Designing a minibinder against the toxin RelE

The binder covers a largely helical face of RelE, an addiction module toxin from an unclassified Chloroflexota bacterium, and reaches onto an adjoining strand. Nonpolar side chains lie in the middle of this surface, with charged ones around them. The structures and binding effects described here are all computed, and only experiment could confirm them.

The target sequence is: MSYNIKISRKAEKEIAHLPSKIRRQVVEKILSLENNPYSQDIKQLKGEKDAYRVDSGEYRILFYLDNQVKEVTIFRVKHRRDVYRNL

The starting binder, 93 residues long, is: ESVLEKVLKILEKFAPEALKMLEENEDDDDDENRAKIEKKAKKVKKKVEKMLKGSSDPKAQKILSEIKRFASSGTGPKWLFLLALKDAIEELQ

Structure prediction before any mutation:
């Protein structure tokens, strides 16, 4: 069963401003979550029940996963170096 | 002029409009602007698909297969998908 992908406005801006090649790779990774997020190498964020990450090269795609409604919500896309600076 | 060059011109006109609407202030009716972008993106996607289906260019067939993969999803913001498609065409050129 497929998942519905939603992308927050902040994540949309982050994706739109990525360099061209990176943006294509990130979008491809995001779409791969649609079929089955658990078939990807996702990792749960520490201290968060519903928040996960998946990597696309040096960038981390952060998302909420709601299995009851089959929904993935991308809320951040950040370079791995920048992740802790904004937390 | 090749079909990919024609498609790229369409995407180059679309992309700045979509980015401008995304960059507008957070206090605007964000759902209305996003709906407008998605409505335009749907029309652009259909036009681009039709143009690519009419071409025998192998590079156009590669791009068409990417559209079919993304379109079969039926979800996600289509304008971001069109940006990624523009990126893919630029890499082939």
């Amino acid at each position: 069963m497929s998942y519905n992908i939603k992308i927050s406005r902040k994540a949309e801006k982050e994706i739109a401003h990525l360099p061209s090649k990176i943006r294509r790779q990130v979008v491809e990774k995001i779409l791969s979550l649609e079929n089955n997020p658990y078939s990807q190498d996702i990792k749960q964020l520490k201290g968060e029940k519903d928040a996960y990450r998946v990597d696309s090269g040096e960038y981390r795609i952060l998302f909420y996963l709601d299995n009851q409604v089959k929904e993935v919500t991308i809320f951040r896309v950040k370079h791995r170096r920048d992740v802790y600076r904004n937390l | 002029e090749s079909v990919l060059e024609k498609v790229l011109k369409i995407l180059e006109k679309f992309a700045p409009e979509a980015l401008k609407m995304l960059e507008e202030n957070e206090d605007d009716d964000d759902d209305e602007n996003r709906a407008k972008i998605e409505k335009k993106a749907k029309k652009v996607k259909k036009k681009v698909e039709k143009m690519l289906k009419g071409s025998s260019d192998p590079k156009a067939q590669k791009i068409l297969s990417e559209i079919k993969r993304f379109a079969s999803s039926g979800t996600g913001p289509k304008w971001l998908f069109l940006l990624a498609l523009k990126d893919a065409i630029e890499e082939l050129q």

The binder's fourth helix lies across target E12, I15, A16 and V27, with salt bridges to target R23 and R24. The preceding loop meets the target's strand, while the first two helices approach target E12, K13 and H17. Each variant is compared with its parent, the best design so far. Substituted positions always belong to the binder.

The first variant changes E to T at position 66, in the third helix, where the glutamate makes no steady contact with the target. The predicted outcome is a gain of affinity. The threonine makes none either, and although binder E91 now packs against target R24, the contacts do not really explain the gain. T66 is carried forward.

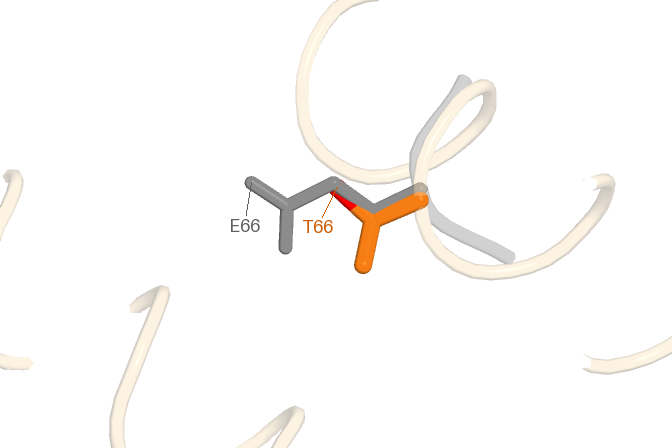
E to T at position 66, with the old side chain gray and the new one orange; target residues, blue in these close-ups, are too distant to appear here. Only one of the repeated predictions is pictured each time, with dashes for its possible hydrogen bonds; the discussion ignores those that don't recur across predictions.

Next comes A to V at position 84, where the alanine rests on target V27. Judged against the parent, this substitution diminishes predicted binding. Valine keeps that contact, but binder T75 loses its hydrogen bond to target E34 and binder F81 leaves target L31. In this parent, the extra bulk may shift how the helix sits.

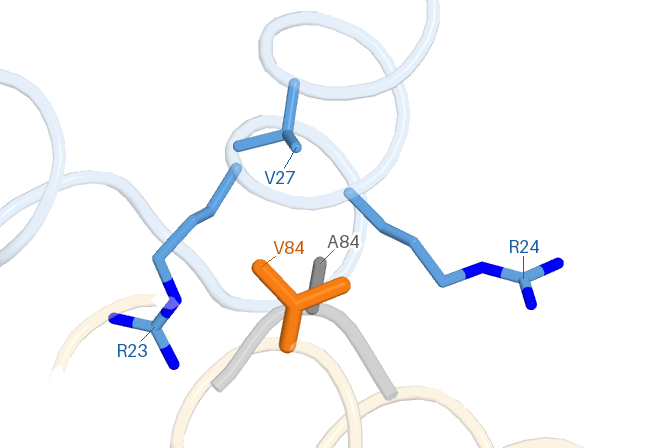
A to V at position 84, with target R23, R24 and V27.

The same alanine, against target V27, is then changed from A to N, and predicted affinity falls sharply. Asparagine still touches the valine, and binder F81 again leaves target L31. An amide pressed against a hydrocarbon side chain probably gives up water without finding a hydrogen-bond partner.

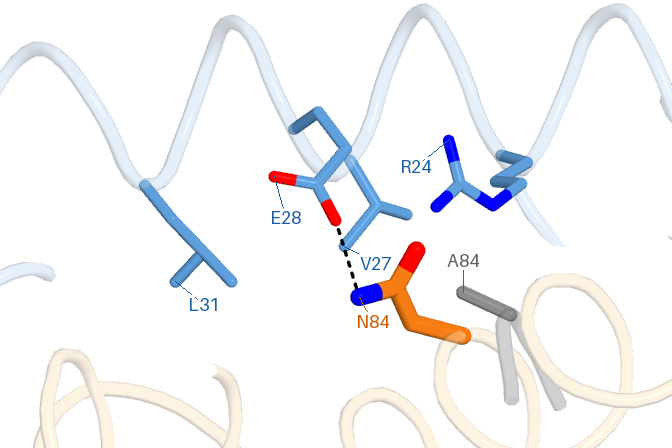
A to N at position 84, with target R24, V27, E28 and L31.

Another variant combines G to I at position 76, W to M at position 79 and A to M at position 88. The glycine forms a backbone hydrogen bond with target I5, the tryptophan lies on target E12 and A16, and the alanine grazes target R24. This binder should bind more avidly than the parent, by prediction. I76 packs against target I5, I7 and L31, M79 keeps the contact with target E12, and M88 lies along target R24. Added nonpolar contact is a plausible cause, though the credit cannot be divided. All three are kept.

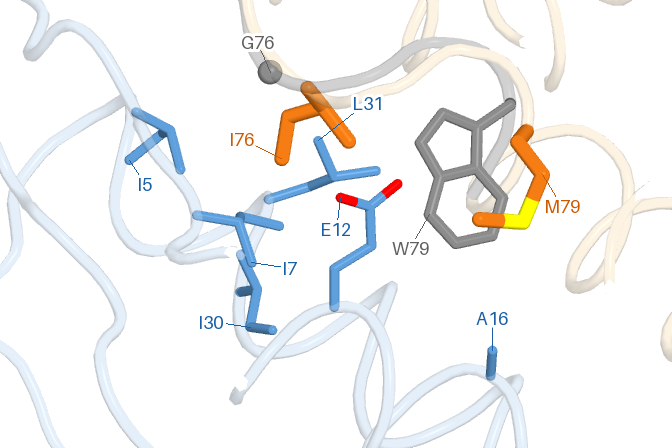
G to I at position 76 and W to M at position 79, with target I5, I7, E12, A16 and L31.

D to N at position 30, which forms a salt bridge with target R9, is paired with I to L at position 76, on the target's I5, I7 and L31. With both in place, modelled binding is about the same. N30 makes a backbone hydrogen bond to target R9, and L76 shifts to target V27 and L31. One nonpolar contact seems to stand in for another, and the parent stays.

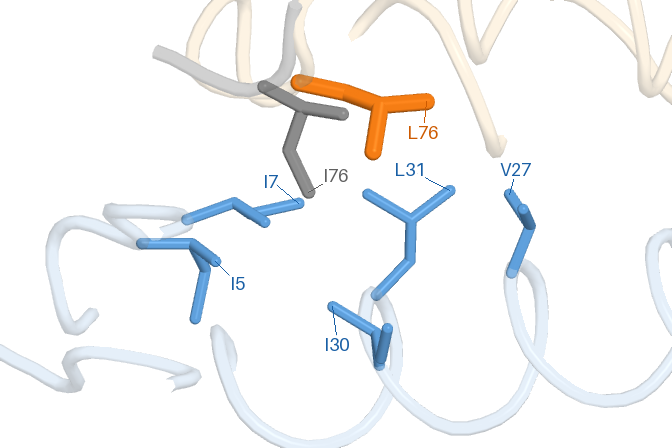
I to L at position 76, with target I5, I7, V27 and L31.

The following variant has E to D at position 23, which hydrogen bonds to target H17, and E to P at position 91, which packs and pairs with target R24. The prediction is essentially no change in affinity. Aspartate keeps the hydrogen bond, while proline only brushes the arginine. That salt bridge, near the binder's end, may be worth little.

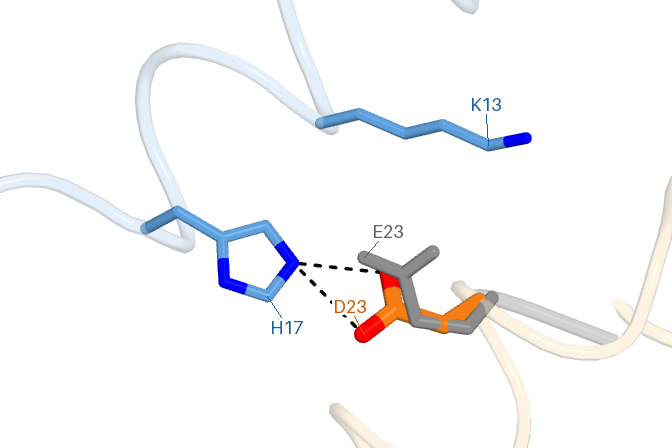
E to D at position 23, with target K13 and H17.

I to N at position 76 comes with L to F at position 80. The isoleucine covers target I5, I7 and L31, and the leucine sits on target E12, I15 and A16. Against the parent, computed binding is greatly diminished. N76 hardly reaches target I5, F80 lies on target I7, I15 and V27, and binder D30 loses target R9. Uncovering the nonpolar patch could be responsible, as could forcing a ring into the center.

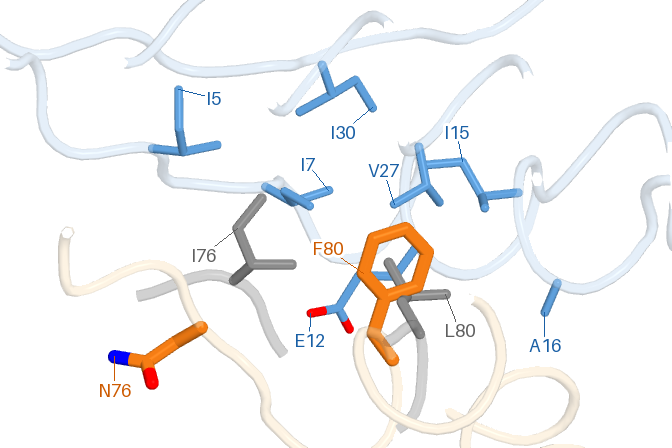
I to N at position 76 and L to F at position 80, with target I5, I7, E12, I15, A16 and V27.

The binder is next modified by R to W at position 34, which forms a salt bridge with target E12, and A to V at position 84, against target V27. Its predicted affinity rises. W34 spreads across target R9, E12 and K13, whose long side chains offer hydrocarbon surface beneath their charges. V84 stays on target V27. Binder L19 and L22 gain target H17, and binder F70 gains target V27, while binder D30 loses target R9. Since valine alone was unfavorable earlier, the tryptophan probably drives the gain, though the valine may behave differently in this setting. Both enter the parent.

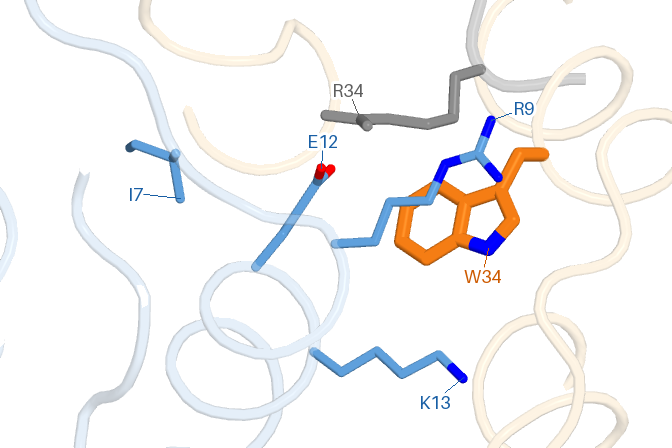
R to W at position 34, with target I7, R9, E12 and K13.

Then come L to R at position 22, E to Q at position 23 and D to N at position 31. The leucine packs on target K13 and H17, the glutamate hydrogen bonds to that histidine, and the aspartate pairs with target R9. This binder is expected to bind far less avidly. R22 trades its packing for a salt bridge to target E12, while Q23 and N31 hydrogen bond to their old partners. Besides losing packing, the binder becomes more positive beside target R9 and K13, which may be costly.

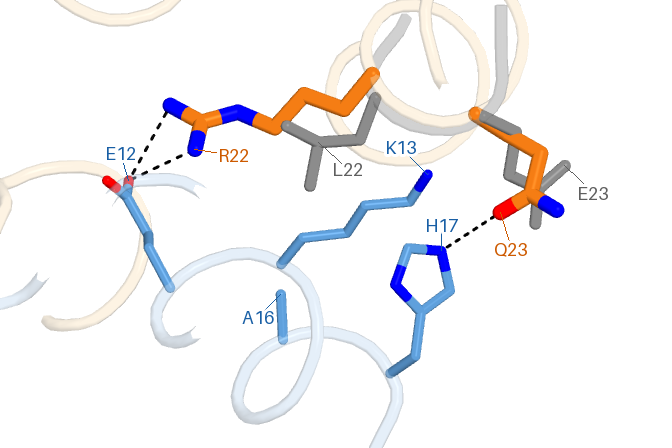
L to R at position 22 and E to Q at position 23, with target E12, K13, A16 and H17.

W to Q at position 34 is combined with D to L at position 87 and E to Q at position 91. The tryptophan covers target R9, E12 and K13, the aspartate engages target S20 and R23, and the glutamate pairs with target R24. With these in place, predicted binding is much weaker. No reliable bound arrangement emerges, so new contacts cannot be read. Removing the ring and both acids may weaken both ends of the interface at once.

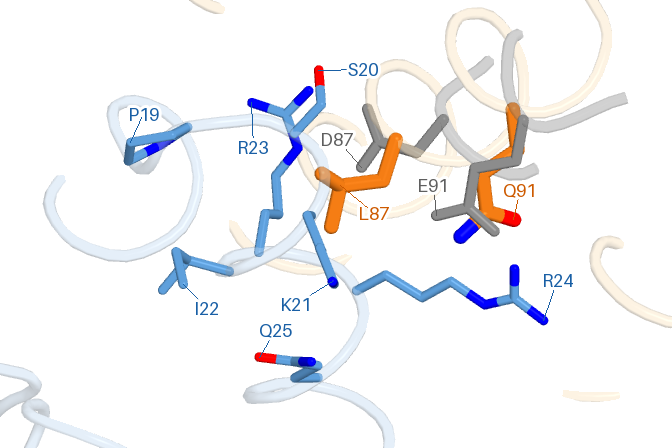
D to L at position 87 and E to Q at position 91, overlaid on the parent's pose, with target S20, K21, R23 and R24.

Next are N to F at position 33, which has no steady target contact, and F to Y at position 70, whose ring lies on target V27, E28 and L31. Predicted affinity is about unchanged. F33 finds no partner, and Y70 keeps the packing while adding a hydrogen bond to target E28. That bond probably just replaces one with water.

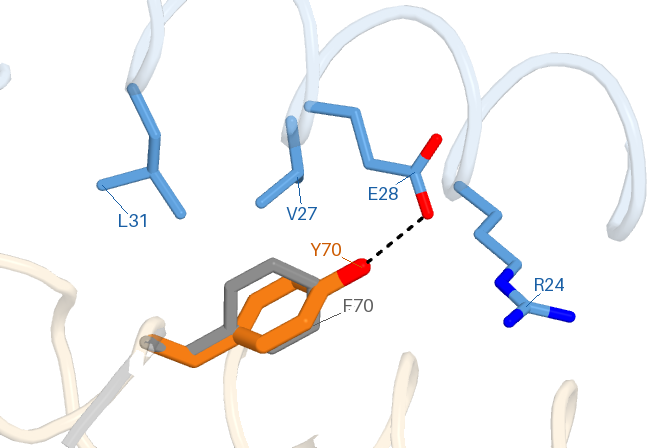
F to Y at position 70, with target R24, V27, E28 and L31.

E to R at position 90 reverses a charge that only skims target S20. Compared with the parent, it makes no real difference to modelled binding. The arginine has no steady target contact, suggesting that this position mostly faces solvent.

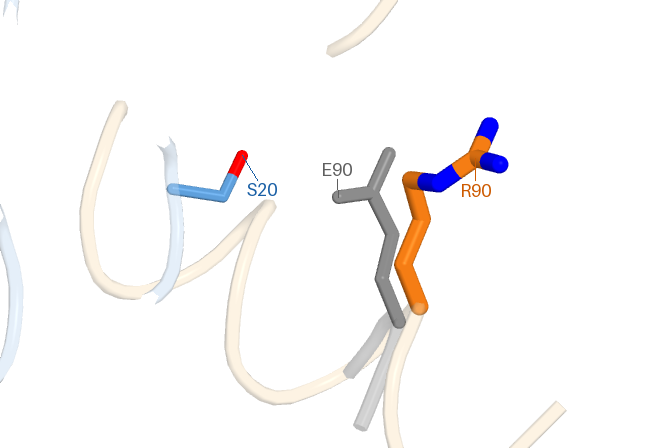
E to R at position 90, with target S20.

The binder then takes L to E at position 22, which lies on target K13 and H17, and D to R at position 87, which engages target S20 and R23. Computed affinity drops steeply. E22 keeps its packing and hydrogen bonds to target H17. R87 touches target S20, K21 and R24, but the salt bridge to target R23 is gone. A positive charge among these basic residues is the likelier culprit, although the glutamate may contribute.

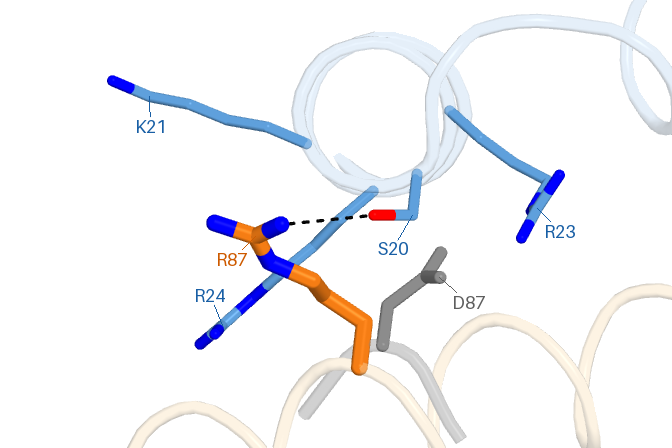
D to R at position 87, with target S20, K21, R23 and R24.

I to M at position 76, now resting on target L31, accompanies E to F at position 91, the partner of target R24. This variant should bind much less avidly, according to the prediction. M76 moves to target I7, and F91 packs on target R24, which binder M88 no longer touches. Binder W34 also loses target K13. Both new residues are nonpolar, so shape may matter as much as hydrophobicity.

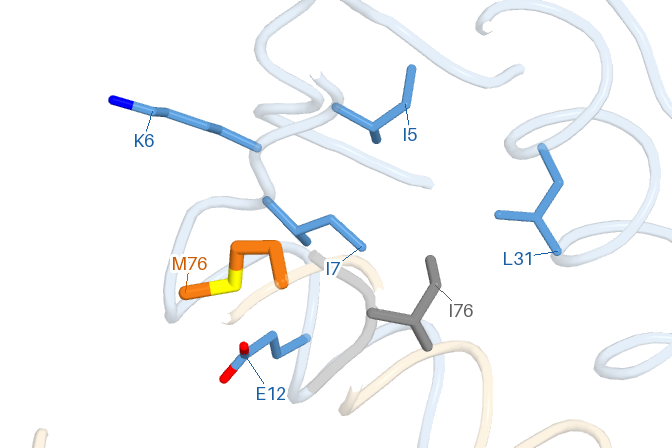
I to M at position 76, with target I5, I7, E12 and L31.

T to S at position 75, which packs on target I5 and hydrogen bonds to its backbone, is tried with E to D at position 91, opposite target R24. With these substitutions, predicted binding roughly matches the parent's. S75 still touches target I5 but hydrogen bonds to target E34, and D91 keeps the salt bridge. Each apparently preserves enough of the original chemistry.

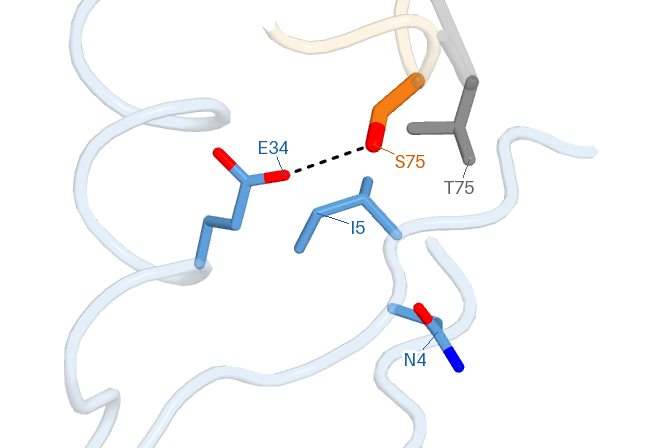
T to S at position 75, with target N4, I5 and E34.

W to A at position 34 replaces the ring lying over target R9, E12 and K13. The predicted outcome is a loss of affinity. Alanine reaches only target R9, while binder L22 loses target H17 and binder F70 loses target V27. This lone substitution shows that the tryptophan contributes in the model, probably through its broad packing surface.

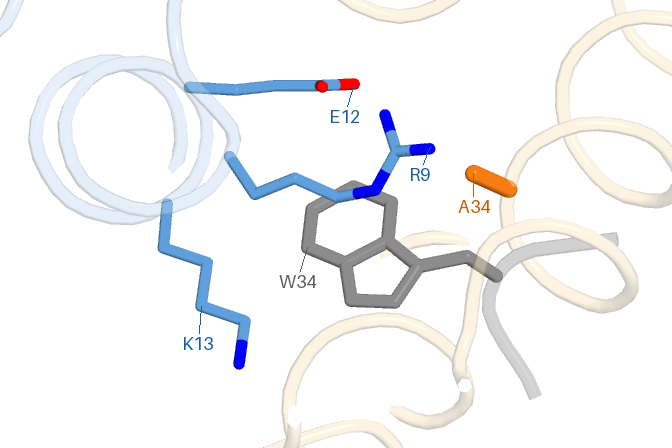
W to A at position 34, with target R9, E12 and K13.

W to D at position 34, again over target R9, E12 and K13, is paired with T to I at position 75, bonded to the backbone of target I5. Relative to the parent, modelled binding is severely reduced. D34 pairs with target R9, but binder D31 loses its own bridge there. I75 packs on target I5, L31 and E34 without the hydrogen bond. The new contacts seemingly cannot replace the lost ring and hydroxyl.

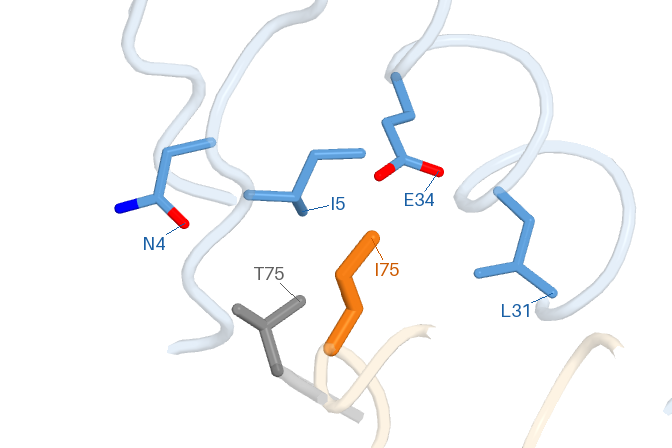
T to I at position 75, with target N4, I5, L31 and E34.

The binder is also modified by L to Y at position 19, W to K at position 34 and S to Q at position 73. The leucine packs on target A16 and H17, the tryptophan on target R9, E12 and K13, and the serine hydrogen bonds to target E34. Predicted affinity falls a long way. Y19 adds hydrogen bonds to target R23 and the backbone of target A16, and Q73 keeps target E34, but K34 touches only target R9. Losing the ring and placing a lysine near basic residues may outweigh the added bonds.

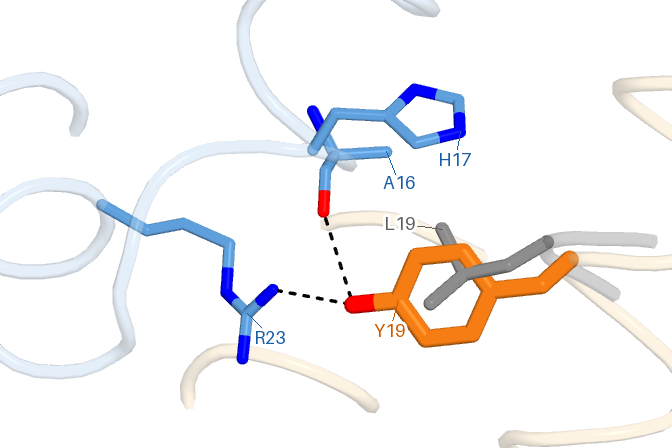
L to Y at position 19, with target A16, H17 and R23.

The best design overall is therefore the parent carrying R to W at position 34, E to T at 66, G to I at 76, W to M at 79, A to V at 84 and A to M at 88. Its predicted binding is far better than that of the starting binder, and its interface is modelled with confidence.

Its sequence is: ESVLEKVLKILEKFAPEALKMLEENEDDDDDENWAKIEKKAKKVKKKVEKMLKGSSDPKAQKILSTIKRFASSGTIPKMLFLLVLKDMIEELQ

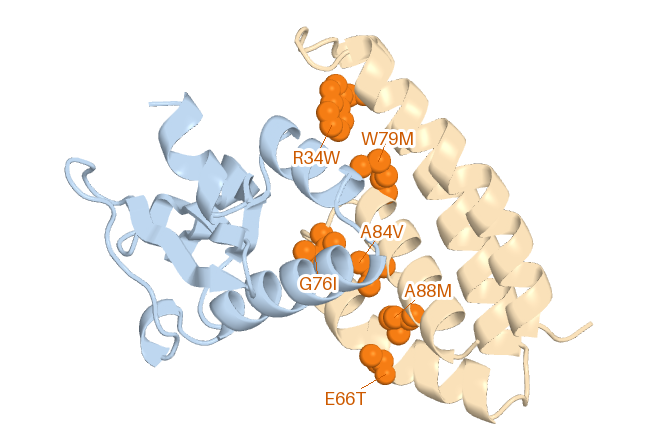
The final complex, with the target pale blue, the binder pale orange and the side chains that differ from the start as orange spheres.

The predictions favor a binder that covers this target's nonpolar center with well-fitted side chains: isoleucine or leucine at 76 against target L31, leucine at 80 on target I15, a small nonpolar residue at 84 on target V27, and phenylalanine or tyrosine at 70. They favor tryptophan at 34 over target R9, E12 and K13, with leucine at 22 and methionine at 88 also packing along basic side chains. Around the rim, they favor a small hydroxyl at 75 and acids at 31 and 87, facing target R9 and R23, although these preferences rest on combined substitutions. Positions 33 and 90 appear permissive, and 91 accepts aspartate or proline. The things to avoid, on these predictions, are amides on the nonpolar patch, positive charges beside the target's basic residues, and trading broad packing for an extra hydrogen bond or salt bridge.